Mutating a minibinder against an SseB N-terminal domain

The starting design was a 66-residue, three-helix minibinder set against an SseB protein N-terminal domain-containing protein from Pseudomonadota. All structures and binding effects described here were computed, and none were measured.

Target sequence: MDEDQAKIIHALFSQPENIYSLLWWGDPEDNKINARSFIINGHDSIPIFAHESEAKSQIAGSGFEKDLVSVKPALLAAILQGMDYAILNPGGSRPIQFKTCAVAQYAENN

Starting binder sequence: SREERFRAWAERERRVVREEARGMSAAEAFPRIFRFAREVHARALEVSPELAESVNKKDPFLFRIQ

This is the structural model for those sequences.
């Protein structure tokens, strides 16, 4: 894990009361966490937003508006286990891509 | 049918988006993917609200750009 990714992961996961937004896929009544992912160039990739308002702006008109959910870092880490990449704030001024395996490594060491 | 024409268009457009995304990082591709999602949603709604919901909830492969 390079130093830049380590700093990003620490920022995302060191404050347990932070709230992130992502897109749910599936019926909420099923009690399964099923984050909507997109395969991009062969990799399962999940968009994550630091602020709900930015998420709403990016998904406006897509029909995904009803699927926006808020999660704390612990749940986010669990959701990312099945993905290859996460992208923080896609479409924002400074989007950040990171490998999800770095999250598992951070959790092991912290 | 209108639904058949929609699905044919959506599949052709998905391939266009896939080729565009080949030269992009995932961070660059997501705005394009969200634009595609908006186009799909709008056109599916023109066919019916039921189709739009079905595509959004039950057809995750439509948005897999691979």

Binder helix 2 lay across a hydrophobic patch formed by target F38, I40, P47, I59 and F64. Helix 3 approached target R36 and D67, and the binder's tail ran alongside target I39. Each trial mutated the best design so far, called the parent. Mutations always refer to the binder.

The first trial made F34A, which was predicted to bind far more weakly than the parent. In helix 2, F34 had rested against target P47, F49 and I59. The alanine variant had no reliable pose, suggesting that this greasy patch needed a large side chain to cover it.

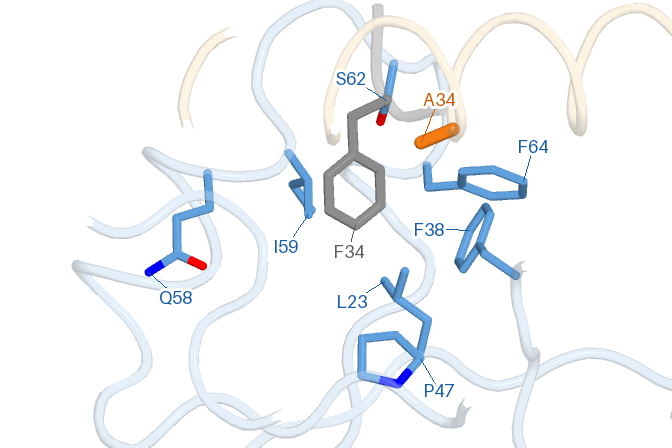
F34A near target F38, P47 and I59, with the old side chain gray, the new one orange and target residues blue. Here and below, any dashes link polar atoms that lie close in one sampled model; the description keeps to bonds found in a majority of the models.

Next came F34V with A37N, which I'd call a heavy loser for predicted binding. No dependable pose emerged. Valine shortened position 34, while asparagine put a polar group where A37 had met target F64; either could have hurt.

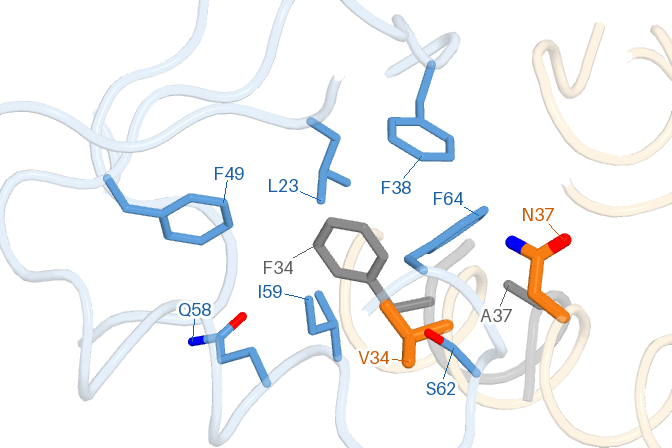
F34V and A37N near target F38, I59 and F64.

The variant combining A27G, F30L, N56R and K57S may well bind more tightly than the parent, according to the prediction. In helix 2, G27 only grazed target P95, while L30 kept most of the phenylalanine's hydrophobic contacts. In helix 3, R56 retained a backbone hydrogen bond to target R36 and took over the salt bridge to target D67 from position 57, despite nearby positive charges. No single mutation could be credited, and all four were carried forward.

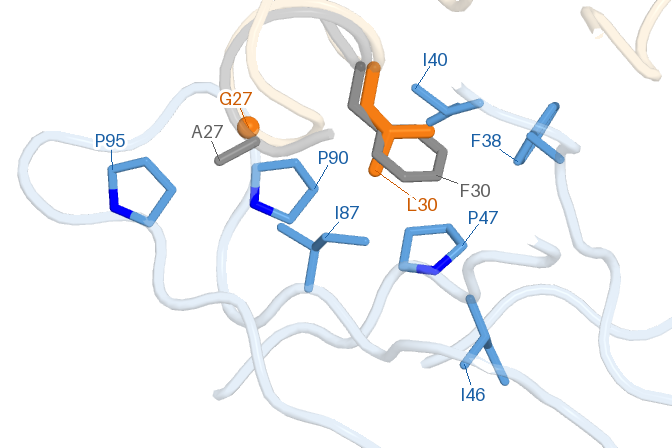
F30L and A27G near target F38, I40, P47 and P95.

Set against this new parent, P31Q with E53Y was a much weaker binder in the model. Q31, in helix 2, still touched target G91 but lost target P90. Y53, in helix 3, gave up a salt bridge to target K66, which an uncharged ring cannot form.

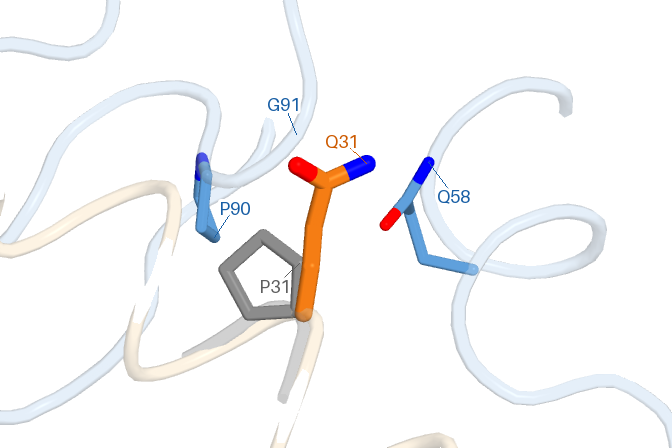
P31Q near target Q58, P90 and G91.

I'd call P31R, tried by itself, a loser for predicted binding. Like glutamine, arginine touched target G91 and left P90. A long polar side chain may have fitted poorly beside this target loop, despite small contact gains elsewhere.

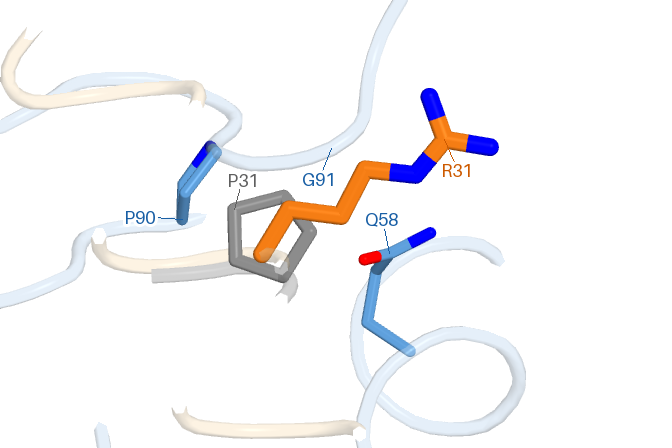
P31R near target Q58, P90 and G91.

With I33A, H41R, A44L and R56E, the design was expected to bind far less tightly. It had no trustworthy pose. I33 had covered target F38 and I40, H41 had met target S62 and G63, and A44 had no lasting contact. Lost hydrophobic bulk and a negative charge near target D67 were both plausible causes.

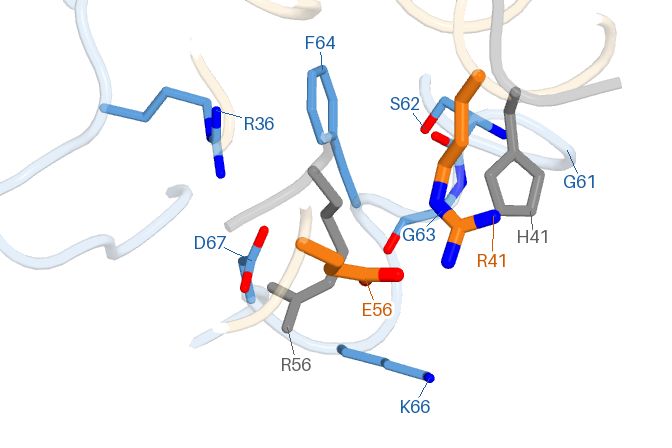
R56E and H41R laid onto the parent's pose, near target R36, G63 and D67.

The A37Q and R38N variant was predicted to be a much weaker binder. Q37 still touched target F64. R38 had hydrogen-bonded to the backbone of target Q58 and lain along target A60, G61 and S62; the shorter asparagine bonded to the A60 and S62 backbones instead. These new bonds evidently did not offset lost reach at 38 or added bulk at 37.

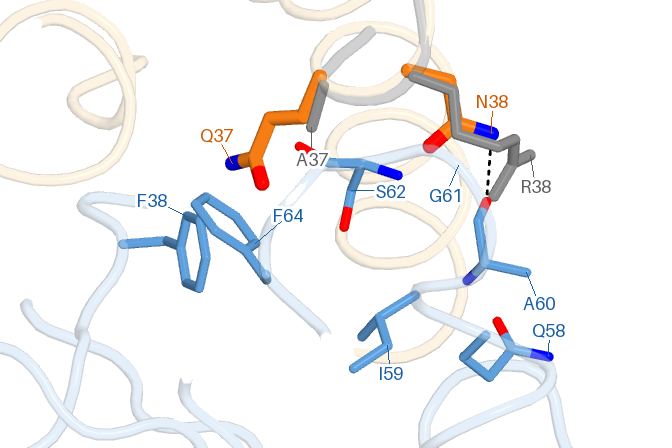
R38N and A37Q near target Q58, A60, S62 and F64.

I'd count A26I a major loss for modelled binding. Alanine, early in helix 2, had touched only target I87, whereas isoleucine also reached target I40 and Q97. More contact was no help, perhaps because the branched side chain kept the helix from seating properly.

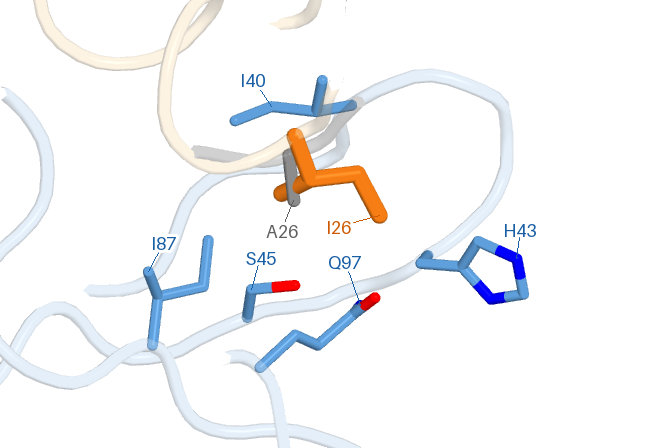
A26I near target I40, I87 and Q97.

Together, I33E, A37E, R38H and R56E gave far weaker predicted binding. No convincing pose remained. Glutamates replaced side chains facing hydrophobic target F38 and F64 and acidic target D67, all unpromising neighbors for a negative charge, while histidine shortened position 38.

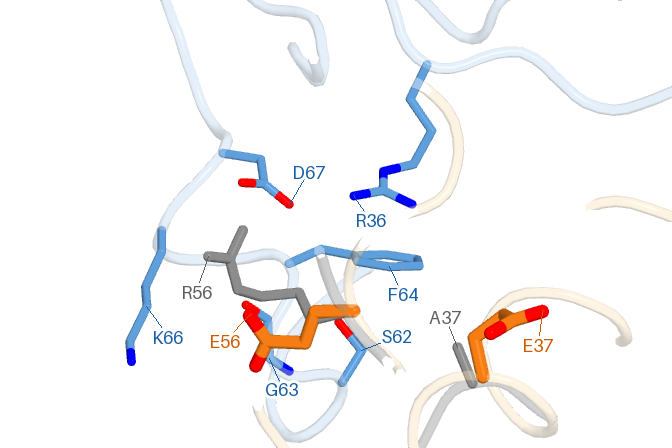
R56E and A37E laid onto the parent's pose, near target R36, F64 and D67.

Against the parent, L30Y with L45Q was a weaker binder by prediction. Y30 kept the leucine's contacts and added a hydrogen bond to the backbone of target S45. Position 45 in binder helix 2 made no lasting contact before or after. The contacts did not explain the decline.

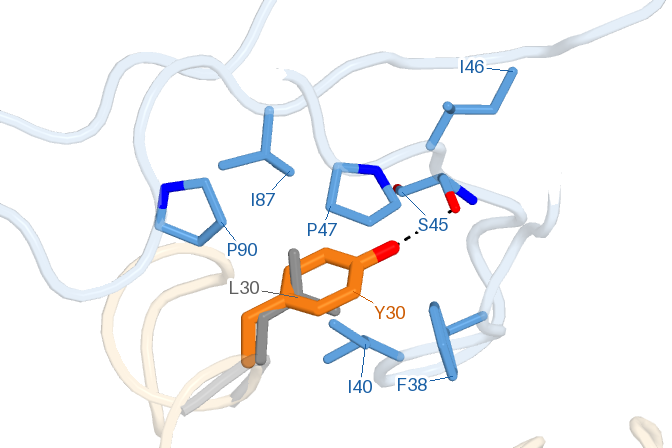
L30Y near target F38, I40, S45 and P47.

I'd call A21L a winner for predicted binding. This helix 1 alanine had only brushed target N41, and leucine had no persistent target contact. Elsewhere, binder R56 settled against target D67 and binder R64 gained a hydrogen bond to the backbone of target S37. The benefit was probably indirect, perhaps through packing within the binder. A21L joined the parent.

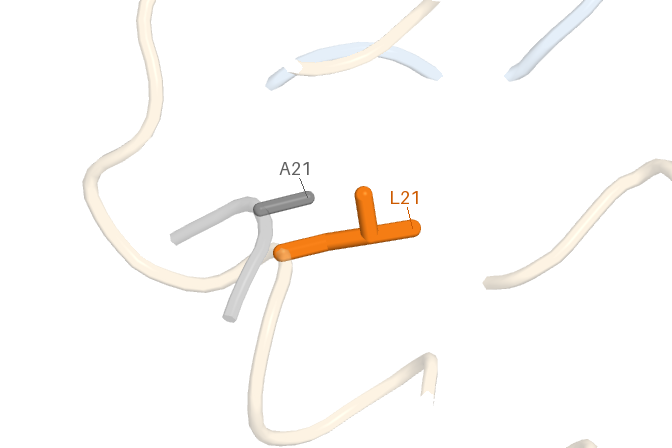
A21L, with no target residue close enough to be drawn.

The variant carrying A26F and F34M was expected to bind much less tightly. F26 touched target I87 and Q97. M34 kept target F38, I59 and F64 but lost the ring's contacts with target L23, P47, F49 and Q58. Crowding at 26 and thinner coverage at 34 would both fit the earlier trials.

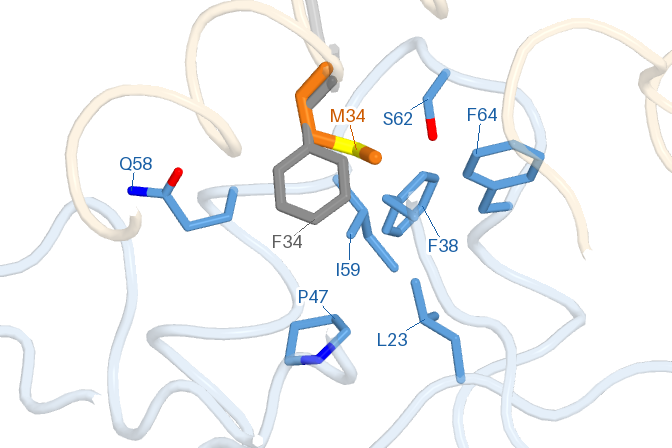
F34M near target L23, F38, P47 and I59.

R64A was a weaker binder than the parent in the calculation. The tail arginine had hydrogen-bonded to target S37, rested on target I39 and formed a salt bridge with target D44. Alanine kept none of this, suggesting that the arginine's length and charge helped secure the tail.

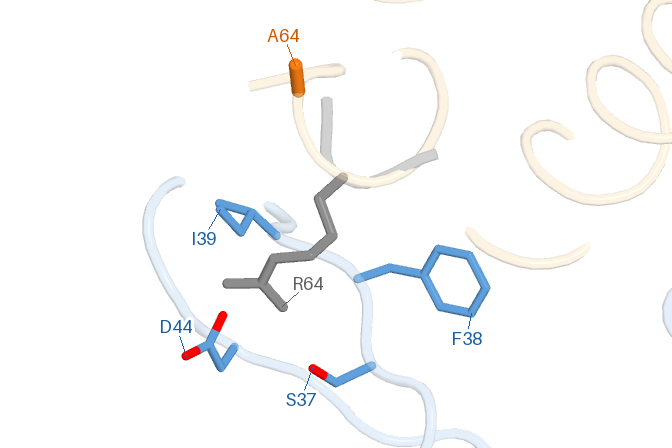
R64A near target S37, I39 and D44.

I'd call the combination of A29W, L30I, R56H and D59Y a heavy loser for predicted binding. Its pose could not be trusted. Tryptophan may have crowded target I40, isoleucine reshaped a central hydrophobic contact, and histidine was unlikely to preserve the salt bridge to target D67. Binder D59, in the loop after helix 3, had only skimmed target W25.

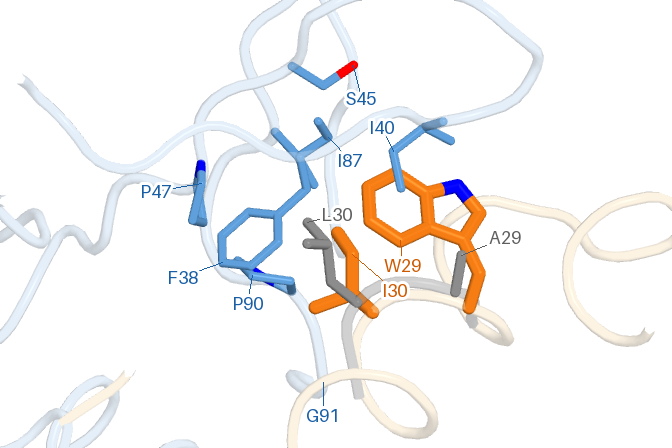
L30I and A29W laid onto the parent's pose, near target F38, I40 and P47.

The P31A and F61K variant may well bind more tightly than the parent, going by the model. A31 gave up the contact with target P90, position 61 in the tail had no lasting contact either way, and a few helix 2 contacts disappeared. The contacts did not explain the gain, though alanine generally suits a helix and lysine an exposed site. Losing P90 was therefore unlikely to be the whole problem with glutamine or arginine at 31. Both mutations were kept.

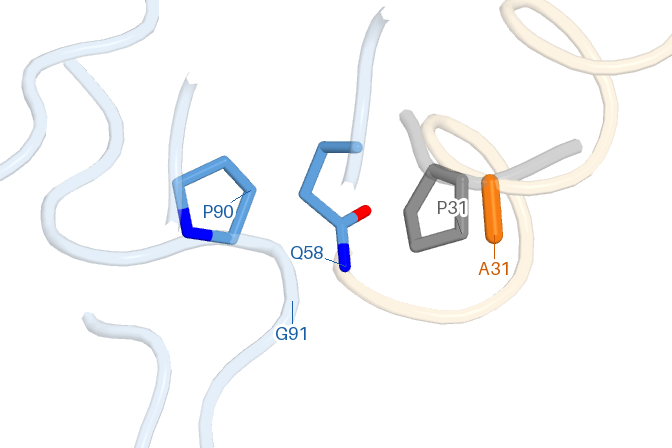
P31A near target Q58, P90 and G91.

Compared with that parent, R56F with F63I was predicted to be a far weaker binder. F56 kept the backbone bond to target R36 and touched target F64, but lost the salt bridge to target D67. In the tail, I63 still met target F38 and F64, though with less surface than a ring offers.

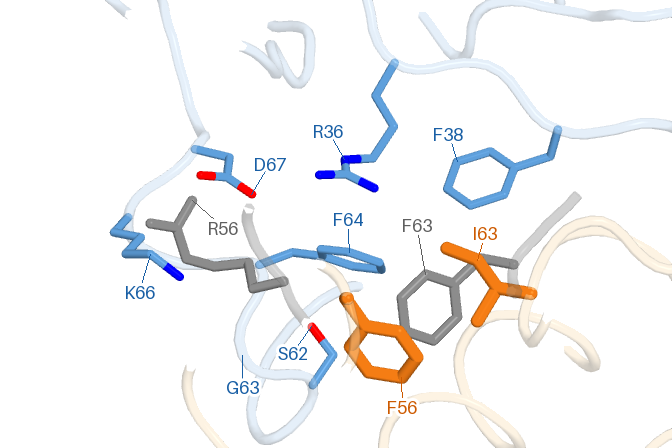
R56F and F63I near target R36, F38, F64 and D67.

I'd judge A37N, R38T, R56M and S57R together a large loss for computed binding. No credible pose was found. The set put a polar group by target F64, shortened the reach toward target Q58 and removed the charge paired with target D67. It also placed an arginine where serine had grazed target R36.

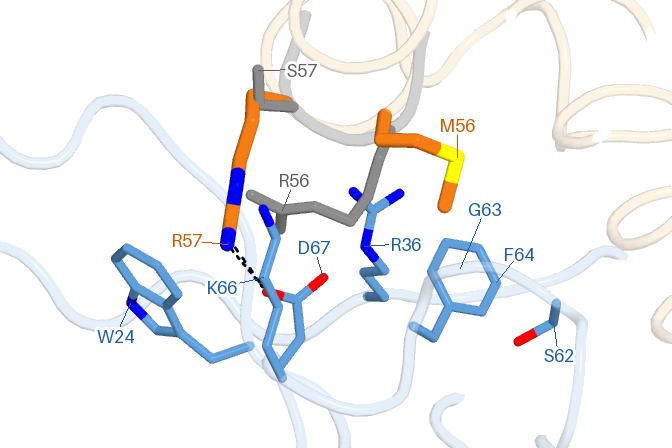
R56M and S57R laid onto the parent's pose, near target R36, K66 and D67.

R56T with K58L was expected to bind far less tightly than the parent. T56 kept the backbone bond to target R36 and contact with target G63. However, helix 3 lost two salt bridges, from 56 to target D67 and from 58 to target E29, a likely reason for the drop.

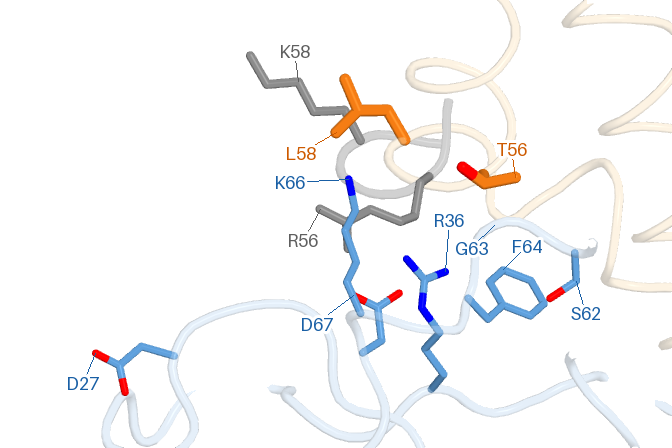
R56T and K58L near target R36, G63 and D67.

The best design overall carried A21L, A27G, F30L, P31A, N56R, K57S and F61K. It was predicted to bind far better than the start, with a confidently modelled interface.

Final binder sequence: SREERFRAWAERERRVVREELRGMSAGEALARIFRFAREVHARALEVSPELAESVRSKDPKLFRIQ

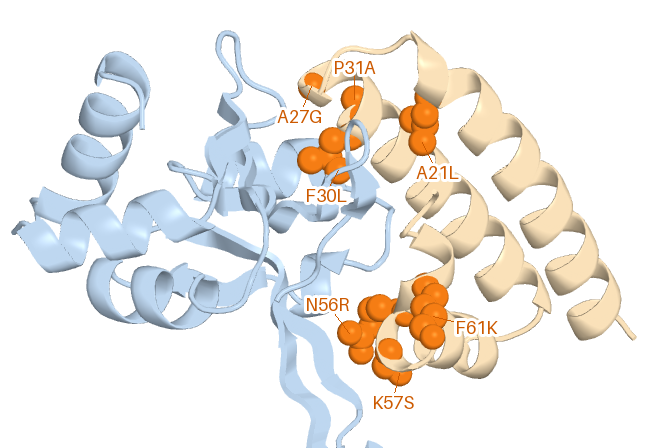
The final complex, with the target pale blue, the binder pale orange and side chains differing from the start as orange spheres.

The predictions favored a close hydrophobic fit along binder helix 2: phenylalanine at 34 against target F38, I59 and F64, leucine at 30, isoleucine at 33, and small residues at 26, 29, 31 and 37. Around that core, they favored arginine at 38 along the target Q58–S62 stretch, phenylalanine at 63, and charges paired with the target's: R56 with target D67, R64 with target D44, K58 with target E29, and E53 with target K66. Leucine at 21 helped without lasting target contact.

Only positions 21, 26, 31, 34 and 64 were tested singly, so the other preferences are less certain. The predictions argued against shrinking 34, enlarging 26, putting long polar side chains at 31, facing the hydrophobic patch with polar groups, and removing salt bridges without replacing them.